# Side-chain swaps in a minibinder against a Fur family zinc uptake regulator

## The starting design

The starting design is a helical, 92-residue minibinder set against a Fur family zinc uptake transcriptional regulator from Alphaproteobacteria. All structures and binding effects described here come from computation, not measurement.

Target sequence: MMSVFAHHTHDFASDPDAALAAADAFFQKTGVRFTPLRRRVFEIILRAGKPIGAYDILERLRDHGKIAAPISVYRVLDFLIEQRFVHRLATINAYMACVTPEDPHAAQFLICQTCGSVTEISDPAIDKAIAEGAKSANFRVAYPLVEIMGVCADCARKTD

Starting binder sequence: SKREQFEKVFLTEEEVRAMSPEELLRAAREFLKLYEDYDPGVPIDDEEAERAEREAAEAARRFIENPTPENLEEFRRRLIRELEVALELWAQ

The predicted pose of the binder on its target:
Amino acid sequence: MMSVFAHHTHDFASDPDAALAAADAFFQKTGVRFTPLRRRVFEIILRAGKPIGAYDILERLRDHGKIAAPISVYRVLDFLIEQRFVHRLATINAYMACVTPEDPHAAQFLICQTCGSVTEISDPAIDKAIAEGAKSANFRVAYPLVEIMGVCADCARKTD
Amino acid sequence: SKREQFEKVFLTEEEVRAMSPEELLRAAREFLKLYEDYDPGVPIDDEEAERAEREAAEAARRFIENPTPENLEEFRRRLIRELEVALELWAQ
Repeated sequence: MMSVFAHHTHDFASDPDAALAAADAFFQKTGVRFTPLRRRVFEIILRAGKPIGAYDILERLRDHGKIAAPISVYRVLDFLIEQRFVHRLATINAYMACVTPEDPHAAQFLICQTCGSVTEISDPAIDKAIAEGAKSANFRVAYPLVEIMGVCADCARKTD
Repeated sequence: SKREQFEKVFLTEEEVRAMSPEELLRAAREFLKLYEDYDPGVPIDDEEAERAEREAAEAARRFIENPTPENLEEFRRRLIRELEVALELWAQ
């Protein structure tokens, strides 16, 4: 599995069942519990096929009534992010499945302001520029968050 | 609004204050079901939220095991506190 430097749709987004099976195997191998709630929330995010907001996740999660334990559900989202299976896109306050969960390197997200589509890229030139800029300021990077707002090719074609 | 979205999916203080003892007992059981799915090895970075959650869970257990009026009101109080803290957490 190796992310390429061009625009591409992630394999997890195109095959949620394979992504769930891979997650099951990963947590079984590492001994970290992949509880039914954690698995169900990840499945909801995978099957959305696009970035999904927190409250839309919760609507798909609840069964018959309102949720009684909101902090516990919040912890599930934190768990999935910590395990790098899910990205939180702060600019649009939404969640999406991670493209390369086994390869923990920085990703950059191109967010279309017109249609909301998100493309994950991983460009080493951007990583290098951030590292060089931080070094010149004597700043140690913990990890970068790169969200780029713009217009995707499809939307640019429709308006032009 | 963020409060309106929260209130569509989560219990509100007003709803909890109005709950009968039977309704509160069901809420306590559901609270613990969700809480017990939690893995304590991945804490949230919010000490107030962790404390509010833990205290609500402890009150829920006491109420389920011994449904006295005192334990009922303690759980009601802790659940309302947990919901207040949760609103701030989810509003981010």

Binder helix 1 lies against target Tyr55 and Leu58, and binder Val9 and Leu11 form backbone hydrogen bonds with target Ile67. Helix 5 covers target Pro70, Ile71 and Tyr74, while binder Glu53 forms a salt bridge with target Arg75. Every swap is made in the binder, and each mutant is compared with the working design, the best so far.

## Helix 5 and the Arg75 patch

Mutant 1 combines Glu15Asp and Trp90Tyr. Glu15, in helix 2, forms a salt bridge with target Lys66, and Trp90, in helix 5, fills a broad patch including target Tyr55, Leu58, Pro70 and Tyr74. The pair is predicted to strengthen the interaction and becomes the working design. Asp15 keeps the bridge, and Tyr90 rests on target Ile71 and Tyr74. The smaller ring may fit more easily, though neither swap is tested alone.

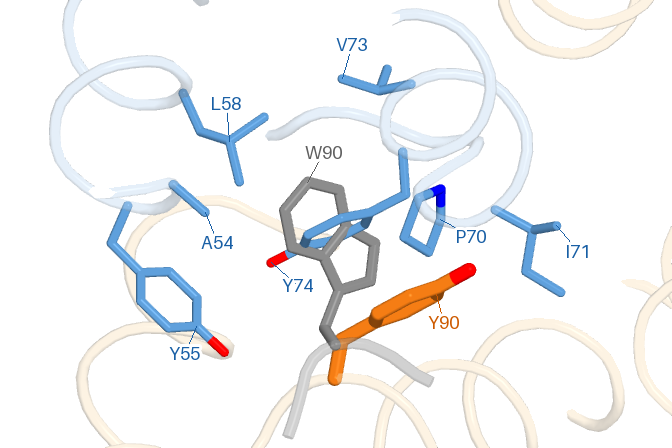
Trp90Tyr near target Tyr55, Pro70, Ile71 and Tyr74, with the old side chain in gray, the new one in orange and target residues in blue. Only one of the repeated predictions is pictured each time, with dashes for its possible hydrogen bonds; the text follows the consensus of the predictions, so the two can differ.

Mutant 2 carries Lys8Met, Ala49Met and Glu53Arg. Lys8 grazes target Glu59, Arg62 and Lys66. In helix 4, Ala49 brushes target Ile71, and Glu53 bonds to target Ser72 and Arg75. These swaps are predicted to leave a far poorer binder and are dropped. No reliable pose emerges, but placing a positive charge opposite Arg75 is a plausible cause.

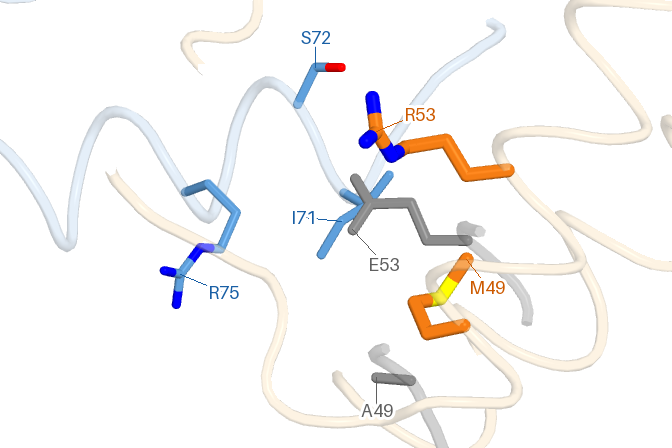
Glu53Arg and Ala49Met with target Ile71, Ser72 and Arg75.

Mutant 3 introduces Ala27Thr in helix 3 and Glu50Lys in helix 4, where the old residues only skim target Ala68 and Arg75, respectively. Its predicted affinity comes out about even, and the working design stands. Thr27 remains marginal and Lys50 finds no lasting partner, suggesting that both lie at a tolerant edge.

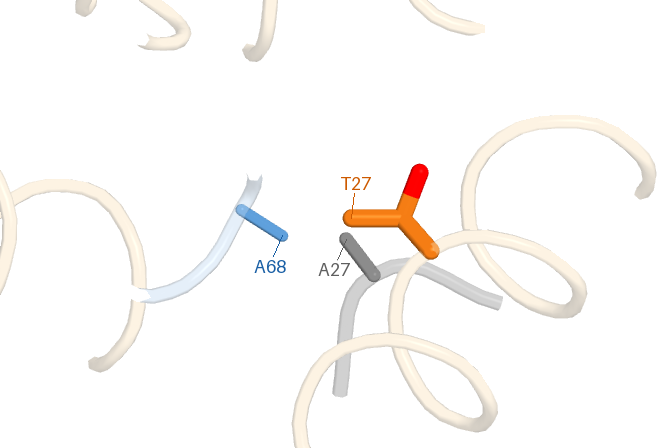
Ala27Thr beside target Ala68.

Mutant 4 joins Glu30Phe, at a helix 3 residue resting on target Ala68, with Glu53Trp, at the acid paired with target Arg75. The swaps are predicted to weaken the interaction and are not kept. Phe30 moves onto target Ile67, while Trp53 packs against Ile71 and Arg75 and hydrogen-bonds to Ser72. Binder Glu50 takes up a salt bridge with Arg75, which may not compensate for the one lost at position 53.

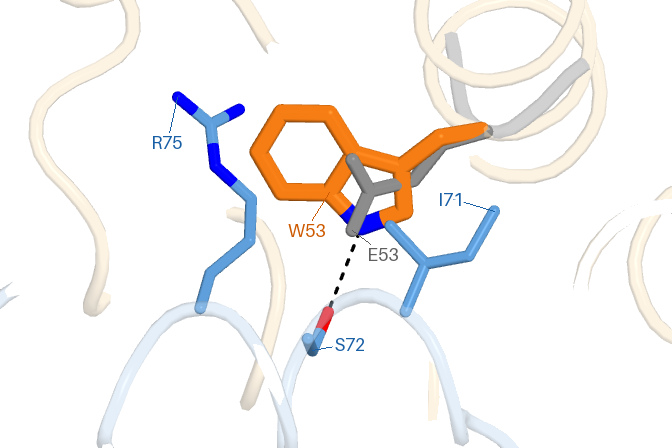
Glu53Trp with target Ile71, Ser72 and Arg75.

Mutant 5 pairs Glu30Asn with the reversion Tyr90Trp. Glu30 contacts target Ala68, and Tyr90 contacts target Ile71 and Tyr74. The modelled result is a poorer binder, which is set aside. Asn30 adds a hydrogen bond to the Ala68 backbone and Trp90 keeps the tyrosine's partners, so the contacts offer little explanation. The outcome fits a preference for Tyr90, although losing Glu30 could also matter.

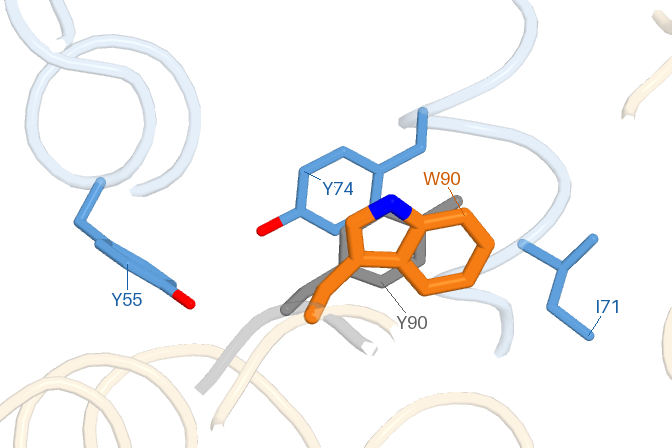
Tyr90Trp with target Tyr55, Ile71 and Tyr74.

## The Pro70 region and its flanks

Mutant 6 comprises Phe6Tyr, Pro21Ala and Glu82Tyr. Phe6, in helix 1, lies on target Tyr55 and Pro70, and Pro21 is off the interface. Binder Glu82, in helix 5, covers target Pro70 and Ile71 and bonds to the Ile71 backbone. Predicted affinity comes out ahead, and all three swaps enter the working design. Tyr6 hydrogen-bonds to target Tyr74, while Tyr82 spreads over Ala69, Pro70 and Ile71, bonding to the backbone of Ala69 and Ile71. A hydroxyl-bearing ring probably suits this mix of nonpolar side chains and exposed backbone, but the credit cannot be divided.

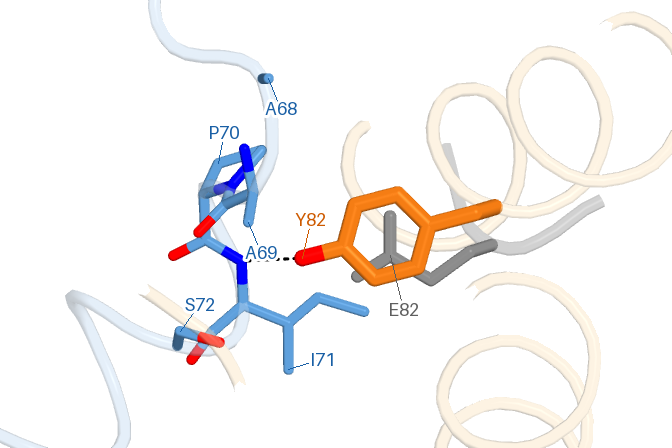
Glu82Tyr with target Ala69, Pro70 and Ile71.

Mutant 7 places Glu36Leu and Asp37Leu in the loop after helix 3. Glu36 just reaches target Arg33, whereas Asp37 hydrogen-bonds to target Thr35 and the backbone of target Leu37. The pair is predicted to weaken binding and is discarded. The new leucine at 36 has no stable contact, and the one at 37 touches target Pro36 and bonds to Thr35 only through its backbone. This polar edge seems to prefer side chains that accept hydrogen bonds.

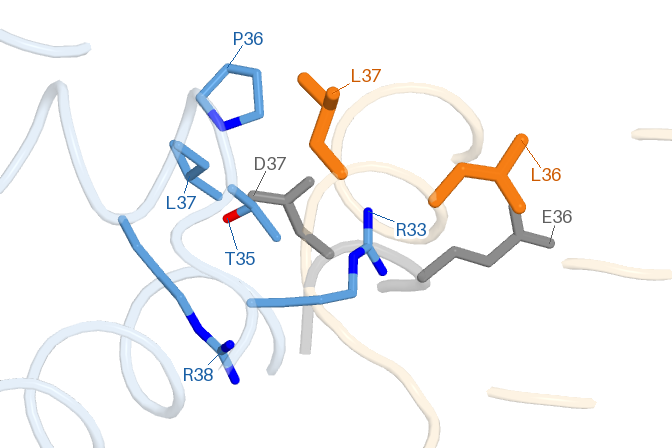
Asp37Leu and Glu36Leu with target Arg33, Thr35, Pro36 and Leu37.

Mutant 8 alters helix 5 with Leu83Ile and Tyr90His. Leu83 sits on target Pro70, and Tyr90 on target Ile71 and Tyr74. The prediction is a much poorer binder, so neither swap stays. Ile83 loses Pro70, perhaps because it branches closer to the backbone. His90 keeps both partners, but its smaller, more polar ring may cover them less well.

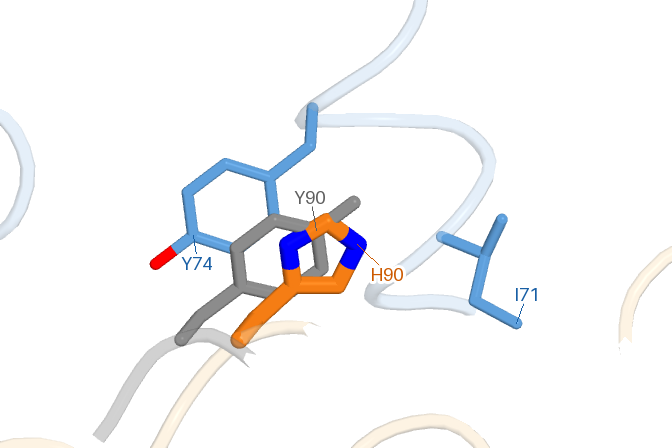
Tyr90His with target Ile71 and Tyr74.

Mutant 9 combines Glu53Asp and Leu79Phe. Glu53 touches target Ile71 and pairs with Arg75, while Leu79, in helix 5, hardly reaches target Ala68. Computed affinity comes out ahead, making this the working design. Asp53 preserves the salt bridge and Phe79 settles on Ala68, so the gain may reflect added packing with no loss of charge pairing. The hydrogen bonds from binder Tyr6 to target Tyr74 and from binder Tyr82 to target Ala69 disappear, suggesting that neither is essential.

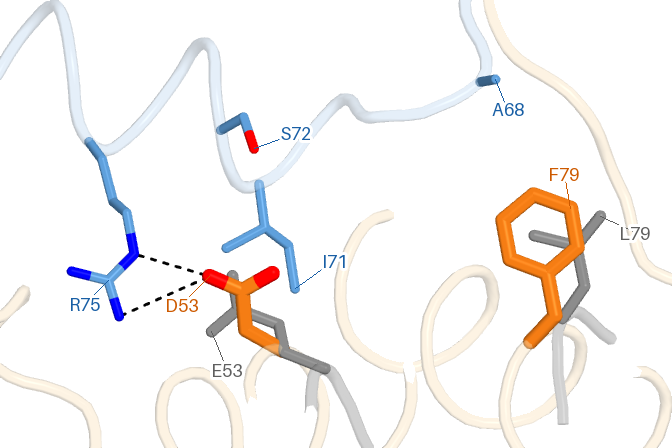
Glu53Asp and Leu79Phe with target Ala68, Ile71, Ser72 and Arg75.

## Helix 1 and the binder loops

Mutant 10 carries Gln5Lys, Pro43Glu and Leu89Phe. Gln5 leans on target Tyr55, Pro43 grazes target Arg75 from the loop before helix 4, and Leu89 meets target Tyr74. The set is predicted to weaken the interaction greatly and is dropped. Lys5 still meets Tyr55, but neither Glu43 nor Phe89 holds a contact. Lost packing on Tyr74 and a looser loop without its proline may both contribute.

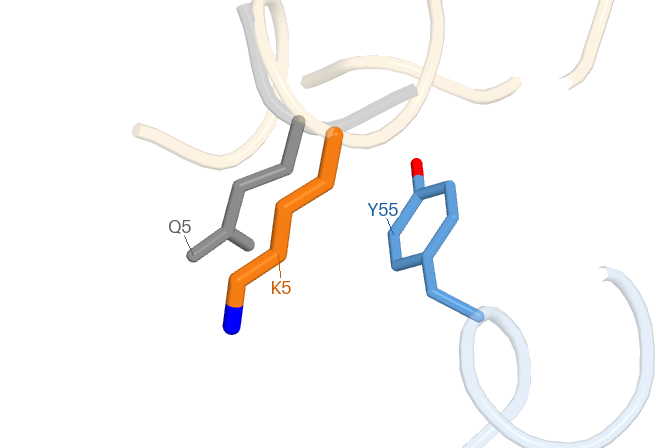
Gln5Lys beside target Tyr55.

Mutant 11 couples Gln5Lys, again at the contact with target Tyr55, to Tyr38Phe, at a loop residue lightly touching target Arg33. The swaps are expected to leave a poorer binder and are not retained. Lys5 stays on Tyr55 and Phe38 packs against target Arg75, while binder Glu50 loses its bridge to that arginine. Exchanging a charge pair for ring packing may be unfavorable.

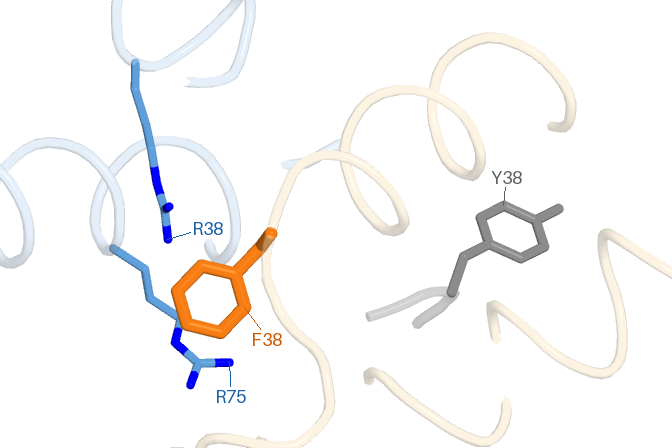
Tyr38Phe with target Arg38 and Arg75, the old binder superposed on the new pose.

Mutant 12 unites Tyr38Phe and Pro43Glu, whose original residues skim target Arg33 and Arg75, respectively. Predicted affinity falls far behind, and the working design is unchanged. Phe38 again lies on Arg75, Glu43 forms no bridge to it, and binder Asp53 loses target Ile71. Comparison with mutant 11 suggests that, alongside Phe38, Pro43Glu costs more than Gln5Lys.

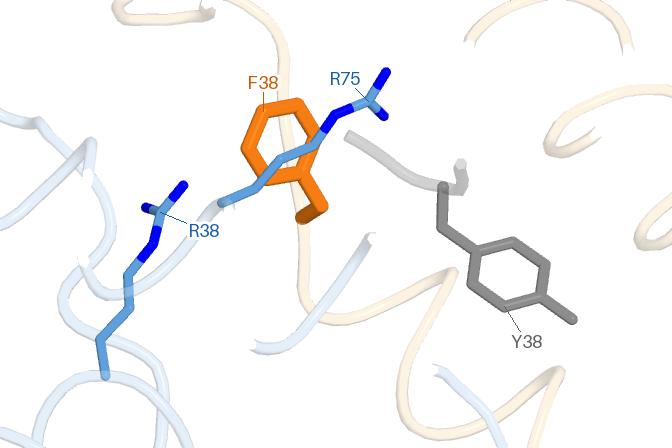
Tyr38Phe near target Arg38 and Arg75, with the old binder overlaid on the new pose.

Mutant 13 introduces Phe10Tyr and Phe31Leu. Phe10, just after helix 1, nestles against target Leu58, Ile67 and Pro70, and Phe31, in helix 3, covers target Ala68 and Ala69. The pair is predicted to weaken binding sharply and is discarded. Tyr10 gains a hydrogen bond to target Tyr74 but leaves Ile67, and Leu31 loses both alanines. Backbone bonds from binder Glu7 to target Lys66 and from binder Leu11 to target Ile67 also vanish, so the two phenylalanines may together help seat this target loop.

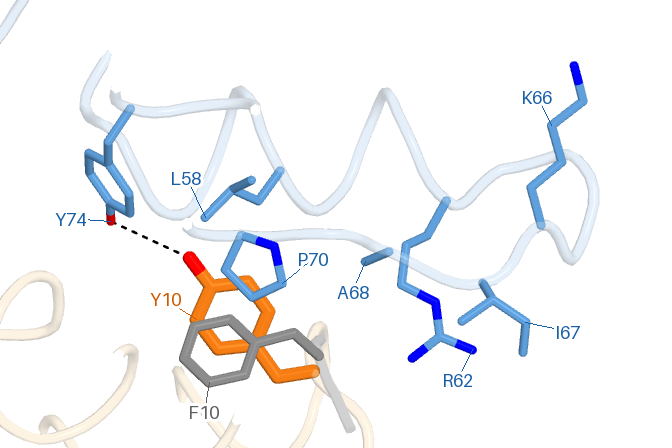
Phe10Tyr with target Leu58, Ile67, Pro70 and Tyr74.

Mutant 14 pairs the loop swaps Asp39Val and Pro43Glu. Asp39 has no lasting target contact in the working design, and Pro43 brushes target Arg75. The modelled binder is poorer and is set aside. Neither new residue engages the target, and the bridge from binder Glu50 to Arg75 is lost, hinting at an indirect effect through loop shape.

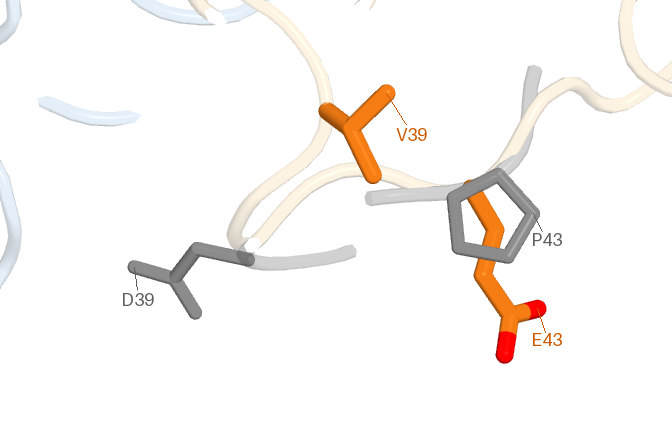
Asp39Val and Pro43Glu, with the old binder superposed on the new pose and no target residue near enough to draw.

Mutant 15 combines Gln5Lys and Leu89Phe, at residues resting on target Tyr55 and Tyr74, respectively. Predicted affinity comes out behind, and the swaps are not kept. Lys5 holds its contact, but Phe89 loses Tyr74 and binder Tyr90 leaves target Ala54 and Leu58, possibly because the adjacent ring fits poorly. Mutant 10 differs only by Pro43Glu and fares worse still, which points to a cost for replacing that proline.

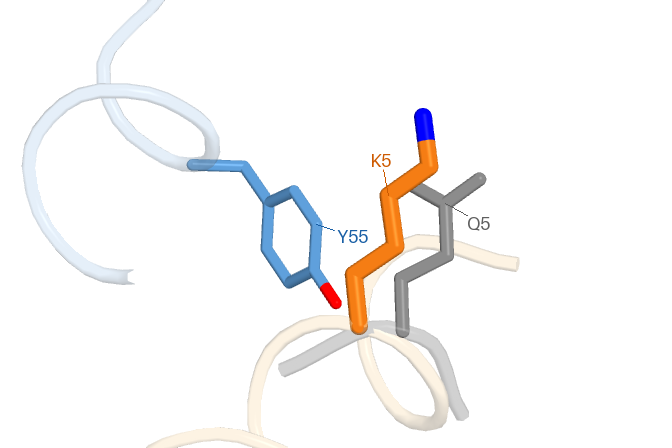
Gln5Lys next to target Tyr55.

## The final design

The best design is mutant 9, which carries Phe6Tyr, Glu15Asp, Pro21Ala, Glu53Asp, Leu79Phe, Glu82Tyr and Trp90Tyr. It has a confidently modelled interface and is predicted to bind far better than the starting design.

Final binder sequence: SKREQYEKVFLTEEDVRAMSAEELLRAAREFLKLYEDYDPGVPIDDEEAERADREAAEAARRFIENPTPENLEEFRRRFIRYLEVALELYAQ

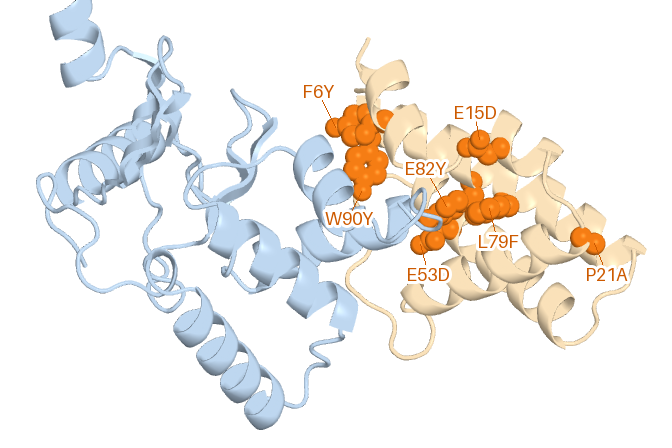
The final complex, with the target in pale blue, the binder in pale orange and side chains that differ from the start as orange spheres.

## What the target wants from a binder

The predictions favor aromatic and aliphatic cover over the target surface formed by Tyr55, Leu58 and the stretch from Ile67 to Tyr74. The binder supplies this with tyrosines at 6, 82 and 90, phenylalanines at 10, 31 and 79, and leucines at 83 and 89. Binder Val9 and Leu11 anchor the arrangement through backbone bonds to target Ile67.

Around this core, the predictions favor acids facing basic residues, notably binder Asp15 at target Lys66 and Asp53 at target Arg75. They also favor keeping binder Pro43 and the acids at 36 and 37, whereas positions 27 and 50 appear more tolerant.

Designs are predicted to fare worse with arginine or tryptophan at 53, leucines at 36 and 37, glutamate at 43, or a changed side-chain shape at 31, 83 or 89. Mutants containing Gln5Lys, Phe10Tyr, Tyr38Phe, Tyr90His or a swap at Glu30 also fall behind. Because the swaps come in groups, most of these preferences are inferences from combinations.